User: What is the target?

Reply: It is a Rap1a immunity protein domain-containing protein from an Acetobacteraceae bacterium, possibly just one domain of it.

User: I am starting from a 93-residue minibinder. Where does it sit?

Target sequence: MQLFRLTLAAVLMADLAFPAPARAQVSREGREFVIEVRNAGELAALCAAKPSDLHYAAKENFCHGFAQGVVSAELERVRAAGAGATRAFCITGDPTRRTTLTEFVRWTDARPGEKNGAPFATLMKFLTQRFPCSTTPRPAVGAPATPAPAR

Starting binder: DSEAAALQFALIAFLEDMNKKISKKDPEFSKASKKFKKLFDNNDDDKLEDALYDLVKSAQKIKNKEYRISVLSHILNSFSDYFEEDDYDLIYQ

Predicted starting complex, target first:
């Protein structure tokens, strides 16, 4: 994969060769708008943001968008694998995305060891434990469909 | 099946949802994200790199500041192995 060296160098090579002090100052101010999520603890902190927090709407959008992306990616994996694919989780009870993410924050707080885990894998682990796909076999016809992602 | 691959699939789903919210207000982003998804789904690695740059540039023009921050952050976190620290500085102006 040649994406590893995906830099703006091809587009911005001349600019990188001659960085100006004013450009560095703008970059520092611009960096205040960057959300970085290196692990599940940092994801959970974004999901725990309060309306009074700076950039609350961006943090909330990131958290909710990440969670929706995780659910949608799993649904696509199951769809692509076809009949007989094993689901990683089976959402029941019509939970809202906000309620589920509140539970994720609490789950993570109770499990400090999970905070260093990868964001996607750890959220998947939570969903699998919270919404297990057990237990009593039922006919596939009429089985509950995977709930649509919360808005 | 690695964490990075899973994040990339999650980004594709996130971009589709974001387009439902902002496609009328931010048509350049909508066009770039659809192109990126198509190239990603086809495993066209050579064209995908250019499409990723185009996606970032279009995301920088998203009118709603909080959506712009969220989208750019998602792109950079999902493709973190493909961006160096200096790229982050340039992307956020």

Reply: Mainly its first and fourth helices meet the site, which includes the target's helical stretch from Tyr56 to Ala73, the loop from Glu32 to Val37, and a patch around Phe120. All structures and outcomes here are model predictions, untested by experiment. Each mutant is made from, and compared with, the best binder so far, the incumbent.

User: What happens with Ser73Leu and Asp89Pro?

Reply: They are predicted to weaken binding greatly, and the model cannot place the mutant reliably. In the starting binder, Ser73 hydrogen-bonds to the backbone of target Ile35, and Asp89 forms a salt bridge with target Arg31. Neither replacement can do the same, and proline may also disrupt the fifth helix.

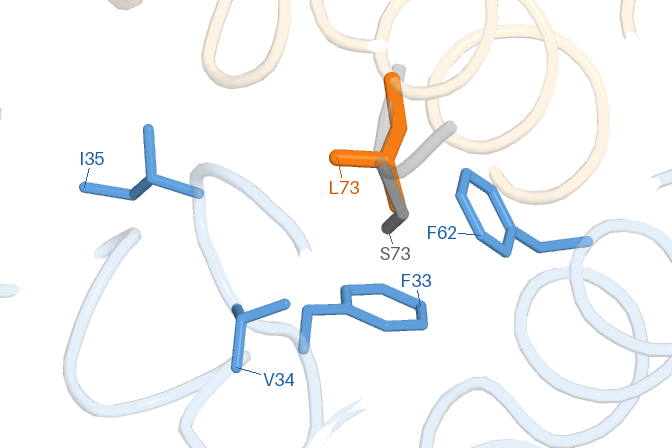
Ser73Leu near target Ile35 and Phe62, with the old side chain gray, the new one orange and target residues blue. The close-ups each come from a single predicted structure, whose polar contacts are dashed; the discussion ignores those that don't recur across predictions.

User: How about Asp17Phe with Tyr53Asp?

Reply: This pair is expected to help greatly and becomes the incumbent. On the first helix, Asp17 only grazes target Gln68, whereas Phe17 lies against target His64 and Gly65. Glycine leaves room on a helix surface that a flat ring can plausibly cover. Binder position 53 makes no lasting contact either way, but the binder also shifts, so the credit is uncertain.

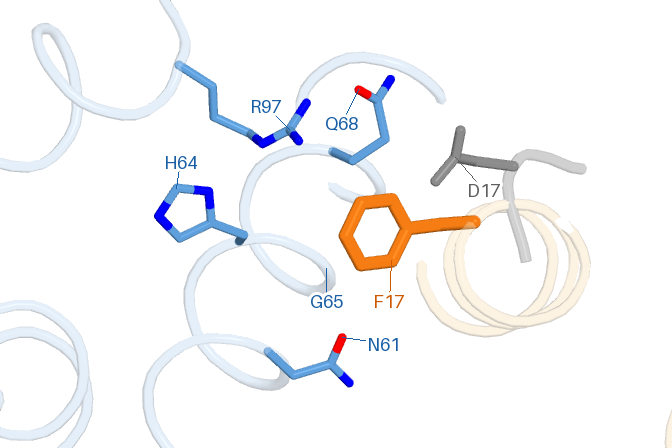
Asp17Phe beside target His64, Gly65 and Gln68.

User: And Phe9His with Asp86Glu?

Reply: The mutant is superior by the score, so both edits carry forward. The contacts do not explain why: binder position 9 only brushes the target before and after, and position 86 has no steady contact.

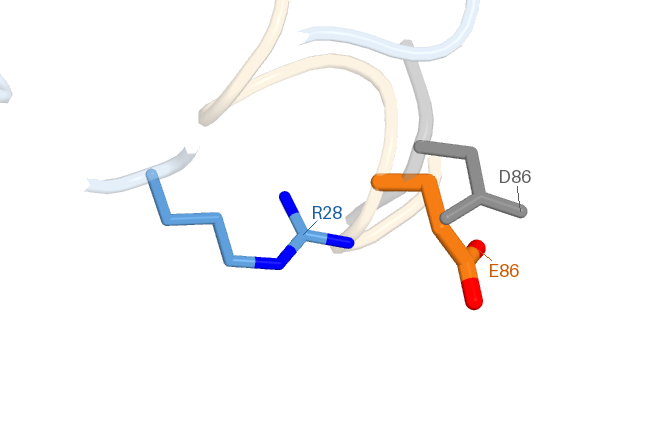
Asp86Glu near target Arg28, with the old binder overlaid on the new pose.

User: What do Glu3Trp and Gln60Phe do?

Reply: They are computed to be highly unfavorable, leaving no dependable pose. The incumbent's Glu3 hydrogen-bonds to the backbone of target Phe120 and Ala121, while its Gln60 hardly meets the target. Losing a carboxylate that can accept bonds from backbone amides is the likelier problem.

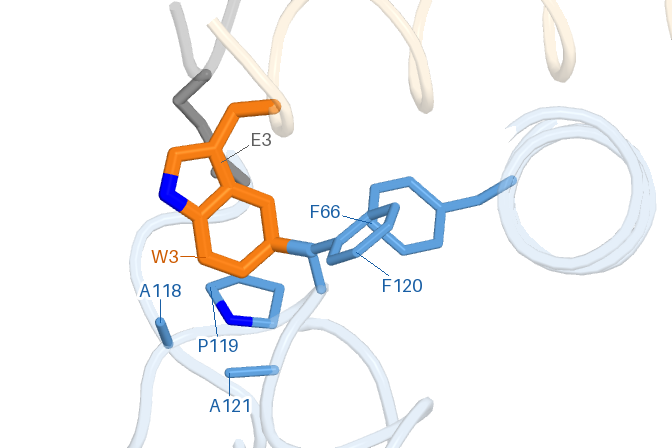
Glu3Trp by target Ala118, Phe120 and Ala121.

User: What about Glu3Tyr, Asn77Arg and Asp87Gly?

Reply: Together they are expected to hurt badly. Binder Tyr3 touches target Phe120 but lacks the glutamate's hydrogen bonds. On the fourth helix, Asn77 bonds to the backbone of target Ile35 and Val37, and arginine keeps only the Val37 link. Both ends of the site thus seem less well held. Binder position 87 stays out of contact.

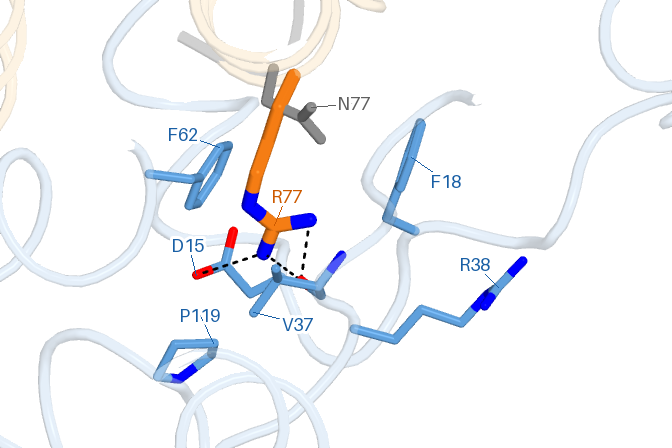
Asn77Arg near target Val37 and Phe62, with the old binder overlaid on the new pose.

User: How do Gln60Lys and Ser70Ala fare?

Reply: Predicted binding is essentially unchanged, and the incumbent stays. Binder Ser70 hydrogen-bonds to target Asn61 and the Phe62 backbone, while alanine simply nestles against target Ala58 and Phe62. Binder Lys60 makes no steady contact. The hydroxyl looks dispensable, though a new contact between binder Lys21 and target Asn61 may compensate.

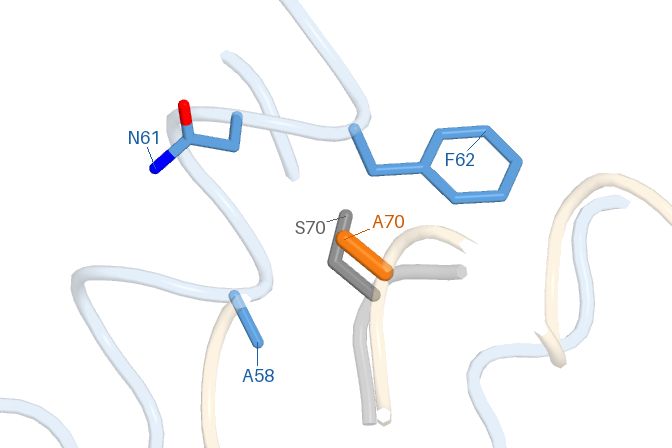
Ser70Ala among target Ala58, Asn61 and Phe62.

User: And Gln60Arg with Asn77Ser?

Reply: That mutant is far inferior by the score. Binder Ser77 only skims target Val37 and Phe62, apparently too short for asparagine's backbone bonds. Binder Arg60 has no lasting contact, and lysine there seems tolerated, so suspicion falls mostly on the serine.

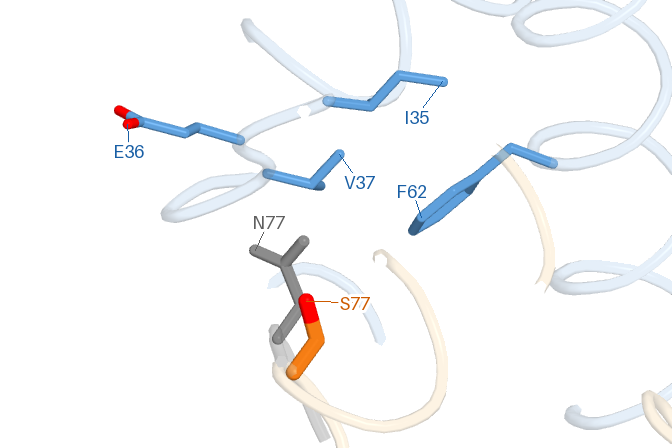
Asn77Ser beside target Ile35, Val37 and Phe62.

User: What comes of His74Met and Glu84Leu?

Reply: They are predicted to strengthen binding, giving a new incumbent. Binder Met74 rests on target Phe62 and Phe66, as the histidine does, and a flexible nonpolar chain may fit those rings better. However, the pose shifts, and binder Leu84, though out of contact, could contribute indirectly.

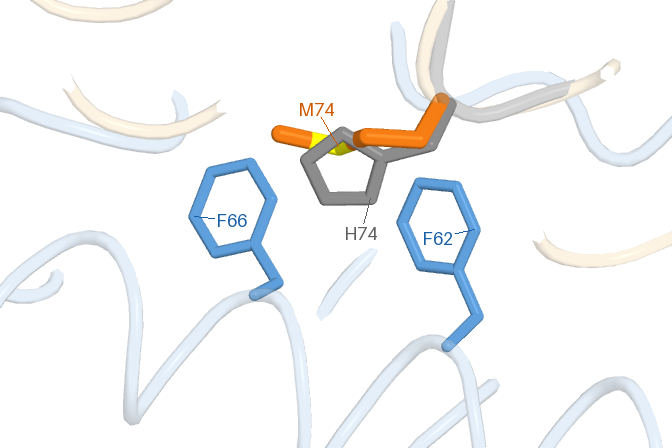
His74Met against target Phe62 and Phe66, with the old binder overlaid on the new pose.

User: What about Leu7Gln with Met18Leu?

Reply: The pair is computed to be strongly unfavorable. Binder Leu7 lies against target Phe66, but glutamine leaves that ring for Phe120. Binder Leu18 loses the methionine's contact with target Asn61. Both changes plausibly loosen the first helix.

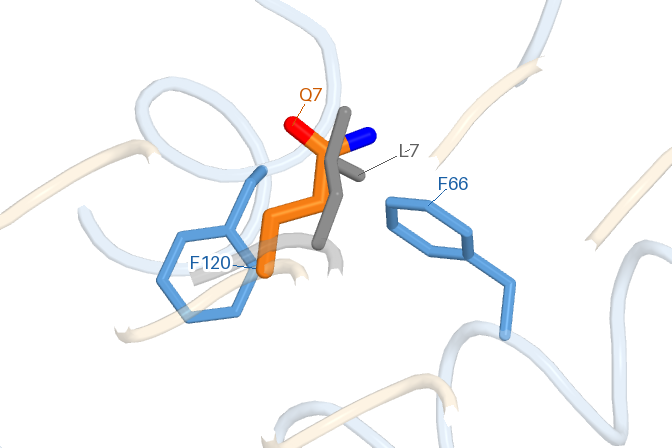
Leu7Gln near target Phe66 and Phe120.

User: And Ala10Asp with Tyr67Gln?

Reply: These are expected to hurt severely, and no convincing complex emerges. The incumbent's Ala10 tucks against target Gly69 and Phe120, a snug nonpolar spot that probably cannot house a charge. Replacing binder Tyr67 also removes a ring from target Asn61, so either edit could be responsible.

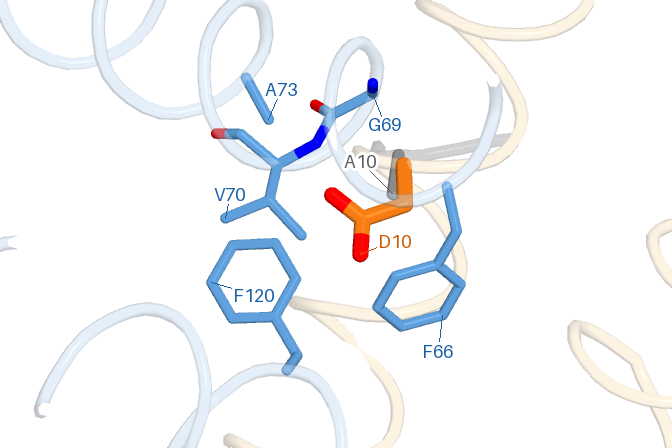
Ala10Asp near target Gly69 and Phe120, with the mutant overlaid on the earlier design's pose.

User: What do Phe40Tyr and Tyr82Phe do?

Reply: They are predicted to weaken binding substantially. Binder position 40, on the second helix, loses its contact with target Met1, and loop position 82 has no steady contact either way. The binder shifts and its Phe17 leaves target Gln68, but the contacts hardly account for so large an effect.

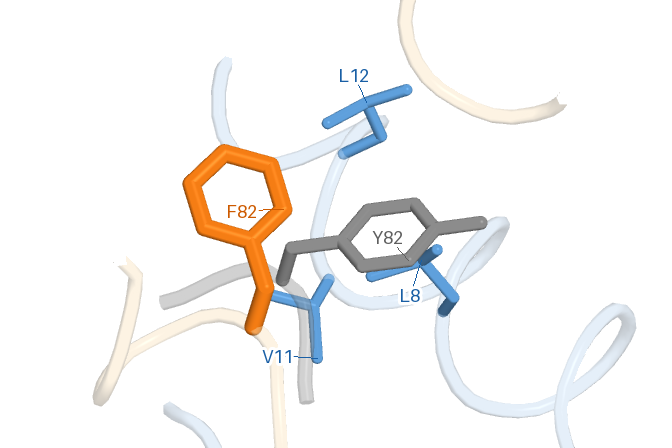
Tyr82Phe with target Leu8, Val11 and Leu12.

User: How about Leu7Val and Tyr82Lys?

Reply: By the score they are inferior. Binder Val7 gives up target Phe66 and only grazes Phe120, suggesting that valine is nonpolar enough but lacks leucine's reach. Binder Lys82 makes no lasting contact, though an indirect effect is possible.

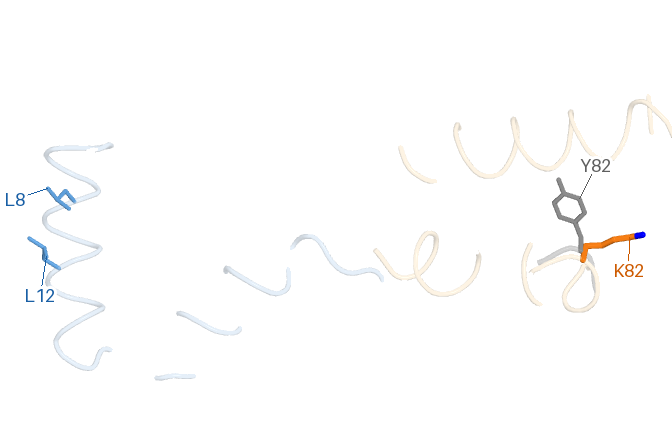
Tyr82Lys with target Leu8 and Leu12.

User: What about Lys57Glu, Leu76Phe and Asn77Gln?

Reply: The combination is computed to be favorable and becomes the incumbent. Binder Gln77 keeps the backbone bonds to target Ile35 and Val37 and adds packing against Glu36 and Val37, so a longer amide seems to suit this loop. Binder positions 57 and 76 make no steady contact, but the pose shifts and binder Phe14 gains target Phe62 and Phe66, so glutamine cannot take sole credit.

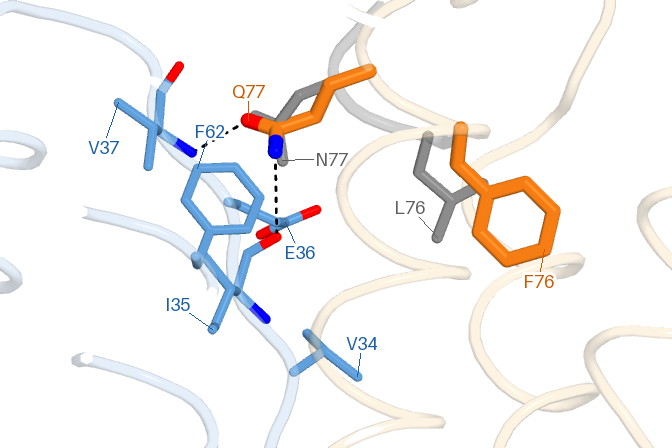
Asn77Gln and Leu76Phe by target Ile35, Glu36, Val37 and Phe62.

User: And Glu3Phe with Leu7Trp?

Reply: They are expected to hurt. Binder Phe3 touches target Ala118 but makes none of the glutamate's hydrogen bonds. Binder Trp7 spreads over target Phe62, Phe66 and Pro119, while binder Phe14 loses Phe66. The larger ring may displace its neighbor, or simply fail to repay the lost bonds.

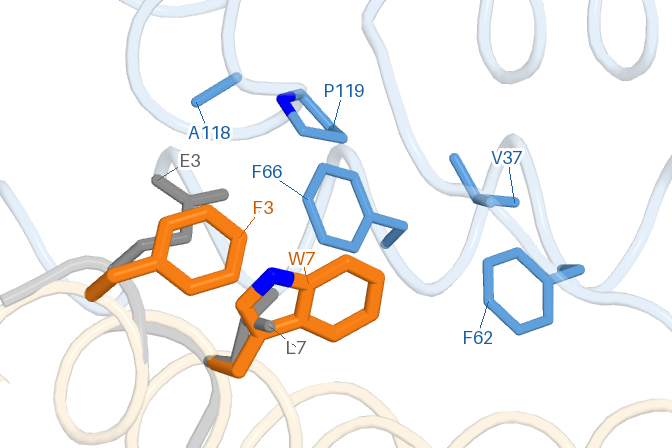
Glu3Phe and Leu7Trp near target Phe62, Phe66, Ala118 and Pro119, with the old binder overlaid on the new pose.

User: What happens with Phe14Tyr and Glu66Gly?

Reply: Binding is predicted to weaken sharply. Binder Tyr14 gains a hydrogen bond to target Asn61 but leaves Phe62 and Phe66, perhaps because its hydroxyl needs a polar partner. Binder Gly66 loses the glutamate's bonds to target His55 and the Ala58 backbone, and may destabilize the fourth helix.

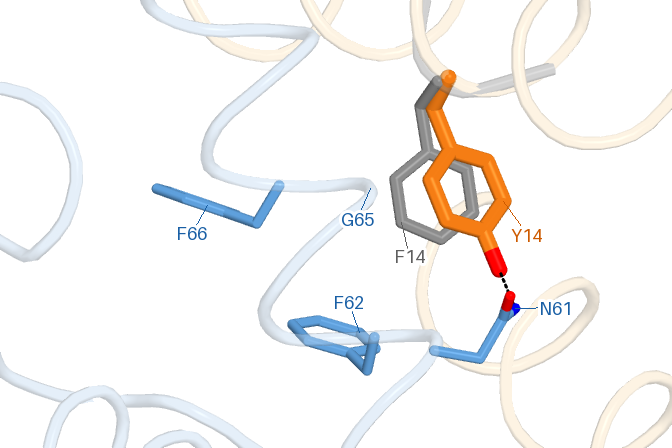
Phe14Tyr among target Asn61, Phe62, Gly65 and Phe66, with the old binder overlaid on the new pose.

User: How do Phe17Tyr and Ser73Ala compare?

Reply: They are far inferior by the score. Binder Tyr17 keeps target His64 and Gly65 but loses Asn61. Binder Ala73 still touches target Ile35 and Phe62, yet cannot bond to the Ile35 backbone, and binder Gln77 loses its bond there too. With the earlier leucine mutant, this suggests that the serine hydroxyl helps secure the loop.

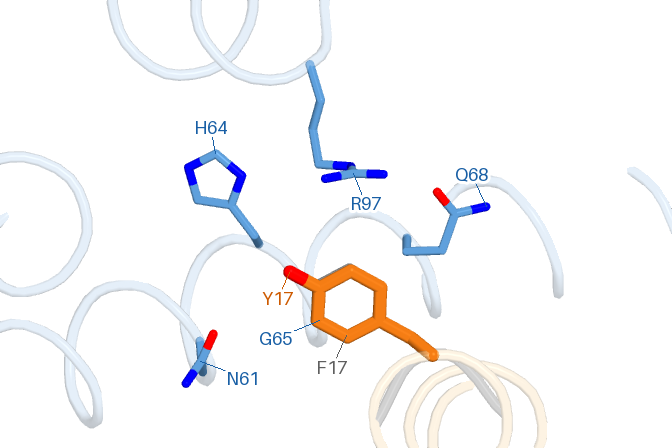
Phe17Tyr near target Asn61, His64 and Gly65, with the old binder overlaid on the new pose.

User: What about Glu3Met, Glu66Met and Glu85Arg?

Reply: The set is computed to be very unfavorable, with no trustworthy placement. The methionines cannot reproduce the hydrogen bonds that the incumbent's Glu3 and Glu66 make. Binder Arg85 could in principle relieve repulsion from target Glu36, but any benefit is hidden.

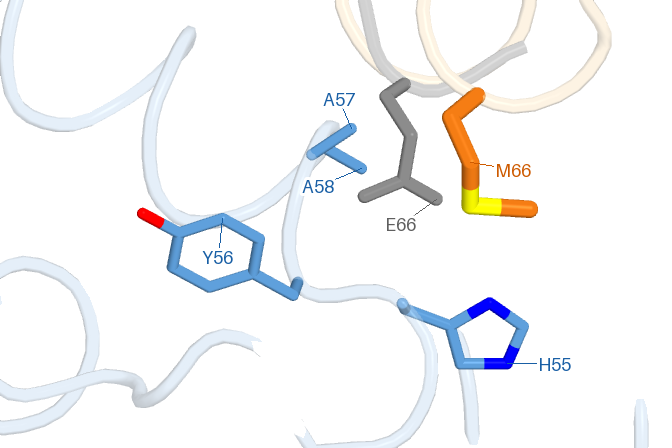
Glu66Met beside target His55, Ala57 and Ala58.

User: And Glu3Gly with Tyr92His?

Reply: They are expected to hurt considerably. Binder Gly3 makes no steady contact with the target. On the fifth helix, Tyr92 lies along target Glu32 and Phe33 and bonds to the Phe33 backbone, whereas the smaller histidine only rests on Val34. Either loss could matter.

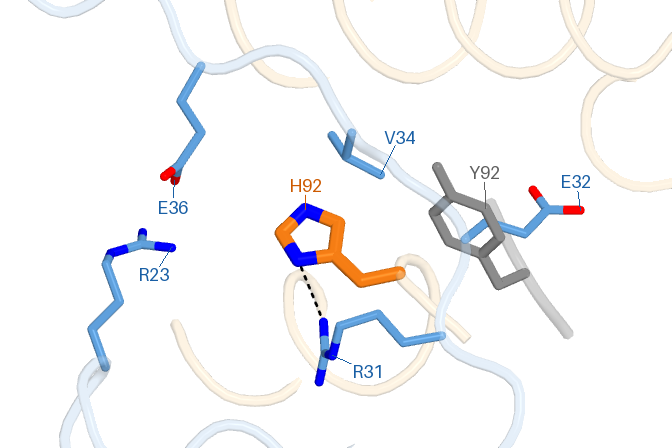
Tyr92His near target Glu32 and Val34, with the old binder overlaid on the new pose.

User: Which design comes out best?

Reply: It is the incumbent carrying Phe9His, Asp17Phe, Tyr53Asp, Lys57Glu, His74Met, Leu76Phe, Asn77Gln, Glu84Leu and Asp86Glu. It is predicted to bind far better than the start, with a confidently modelled interface.

Final binder: DSEAAALQHALIAFLEFMNKKISKKDPEFSKASKKFKKLFDNNDDDKLEDALDDLVESAQKIKNKEYRISVLSMIFQSFSDYFLEEDYDLIYQ

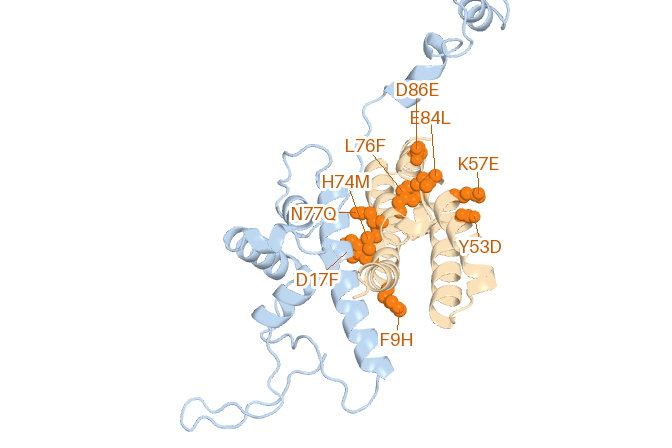
The final complex, with the target pale blue, the binder pale orange and side chains that differ from the start as orange spheres.

User: So what does this target want from a binder?

Reply: The predictions favor a nonpolar center with hydrogen bonds around it, although every mutant combines edits, so single-position preferences are inferences. In the center, binder Leu7, Phe14 and Met74 cover target Phe62 and Phe66, Phe17 lies over target His64 and Gly65, and small Ala10 fits against target Gly69 and Phe120.

Around these, they favor side chains that reach exposed target backbone: binder Glu3 to Phe120 and Ala121, Glu66 to Ala58 as well as the His55 side chain, Ser73 to Ile35, Gln77 to Ile35 and Val37, and Tyr92 to Phe33. Binder position 70 appears to accept serine or alanine.

They disfavor replacing Glu3, Glu66 or Ser73, losing the amide at binder position 77, putting a charge at 10, making 7 shorter or polar, and adding hydroxyls to the rings at 14 and 17.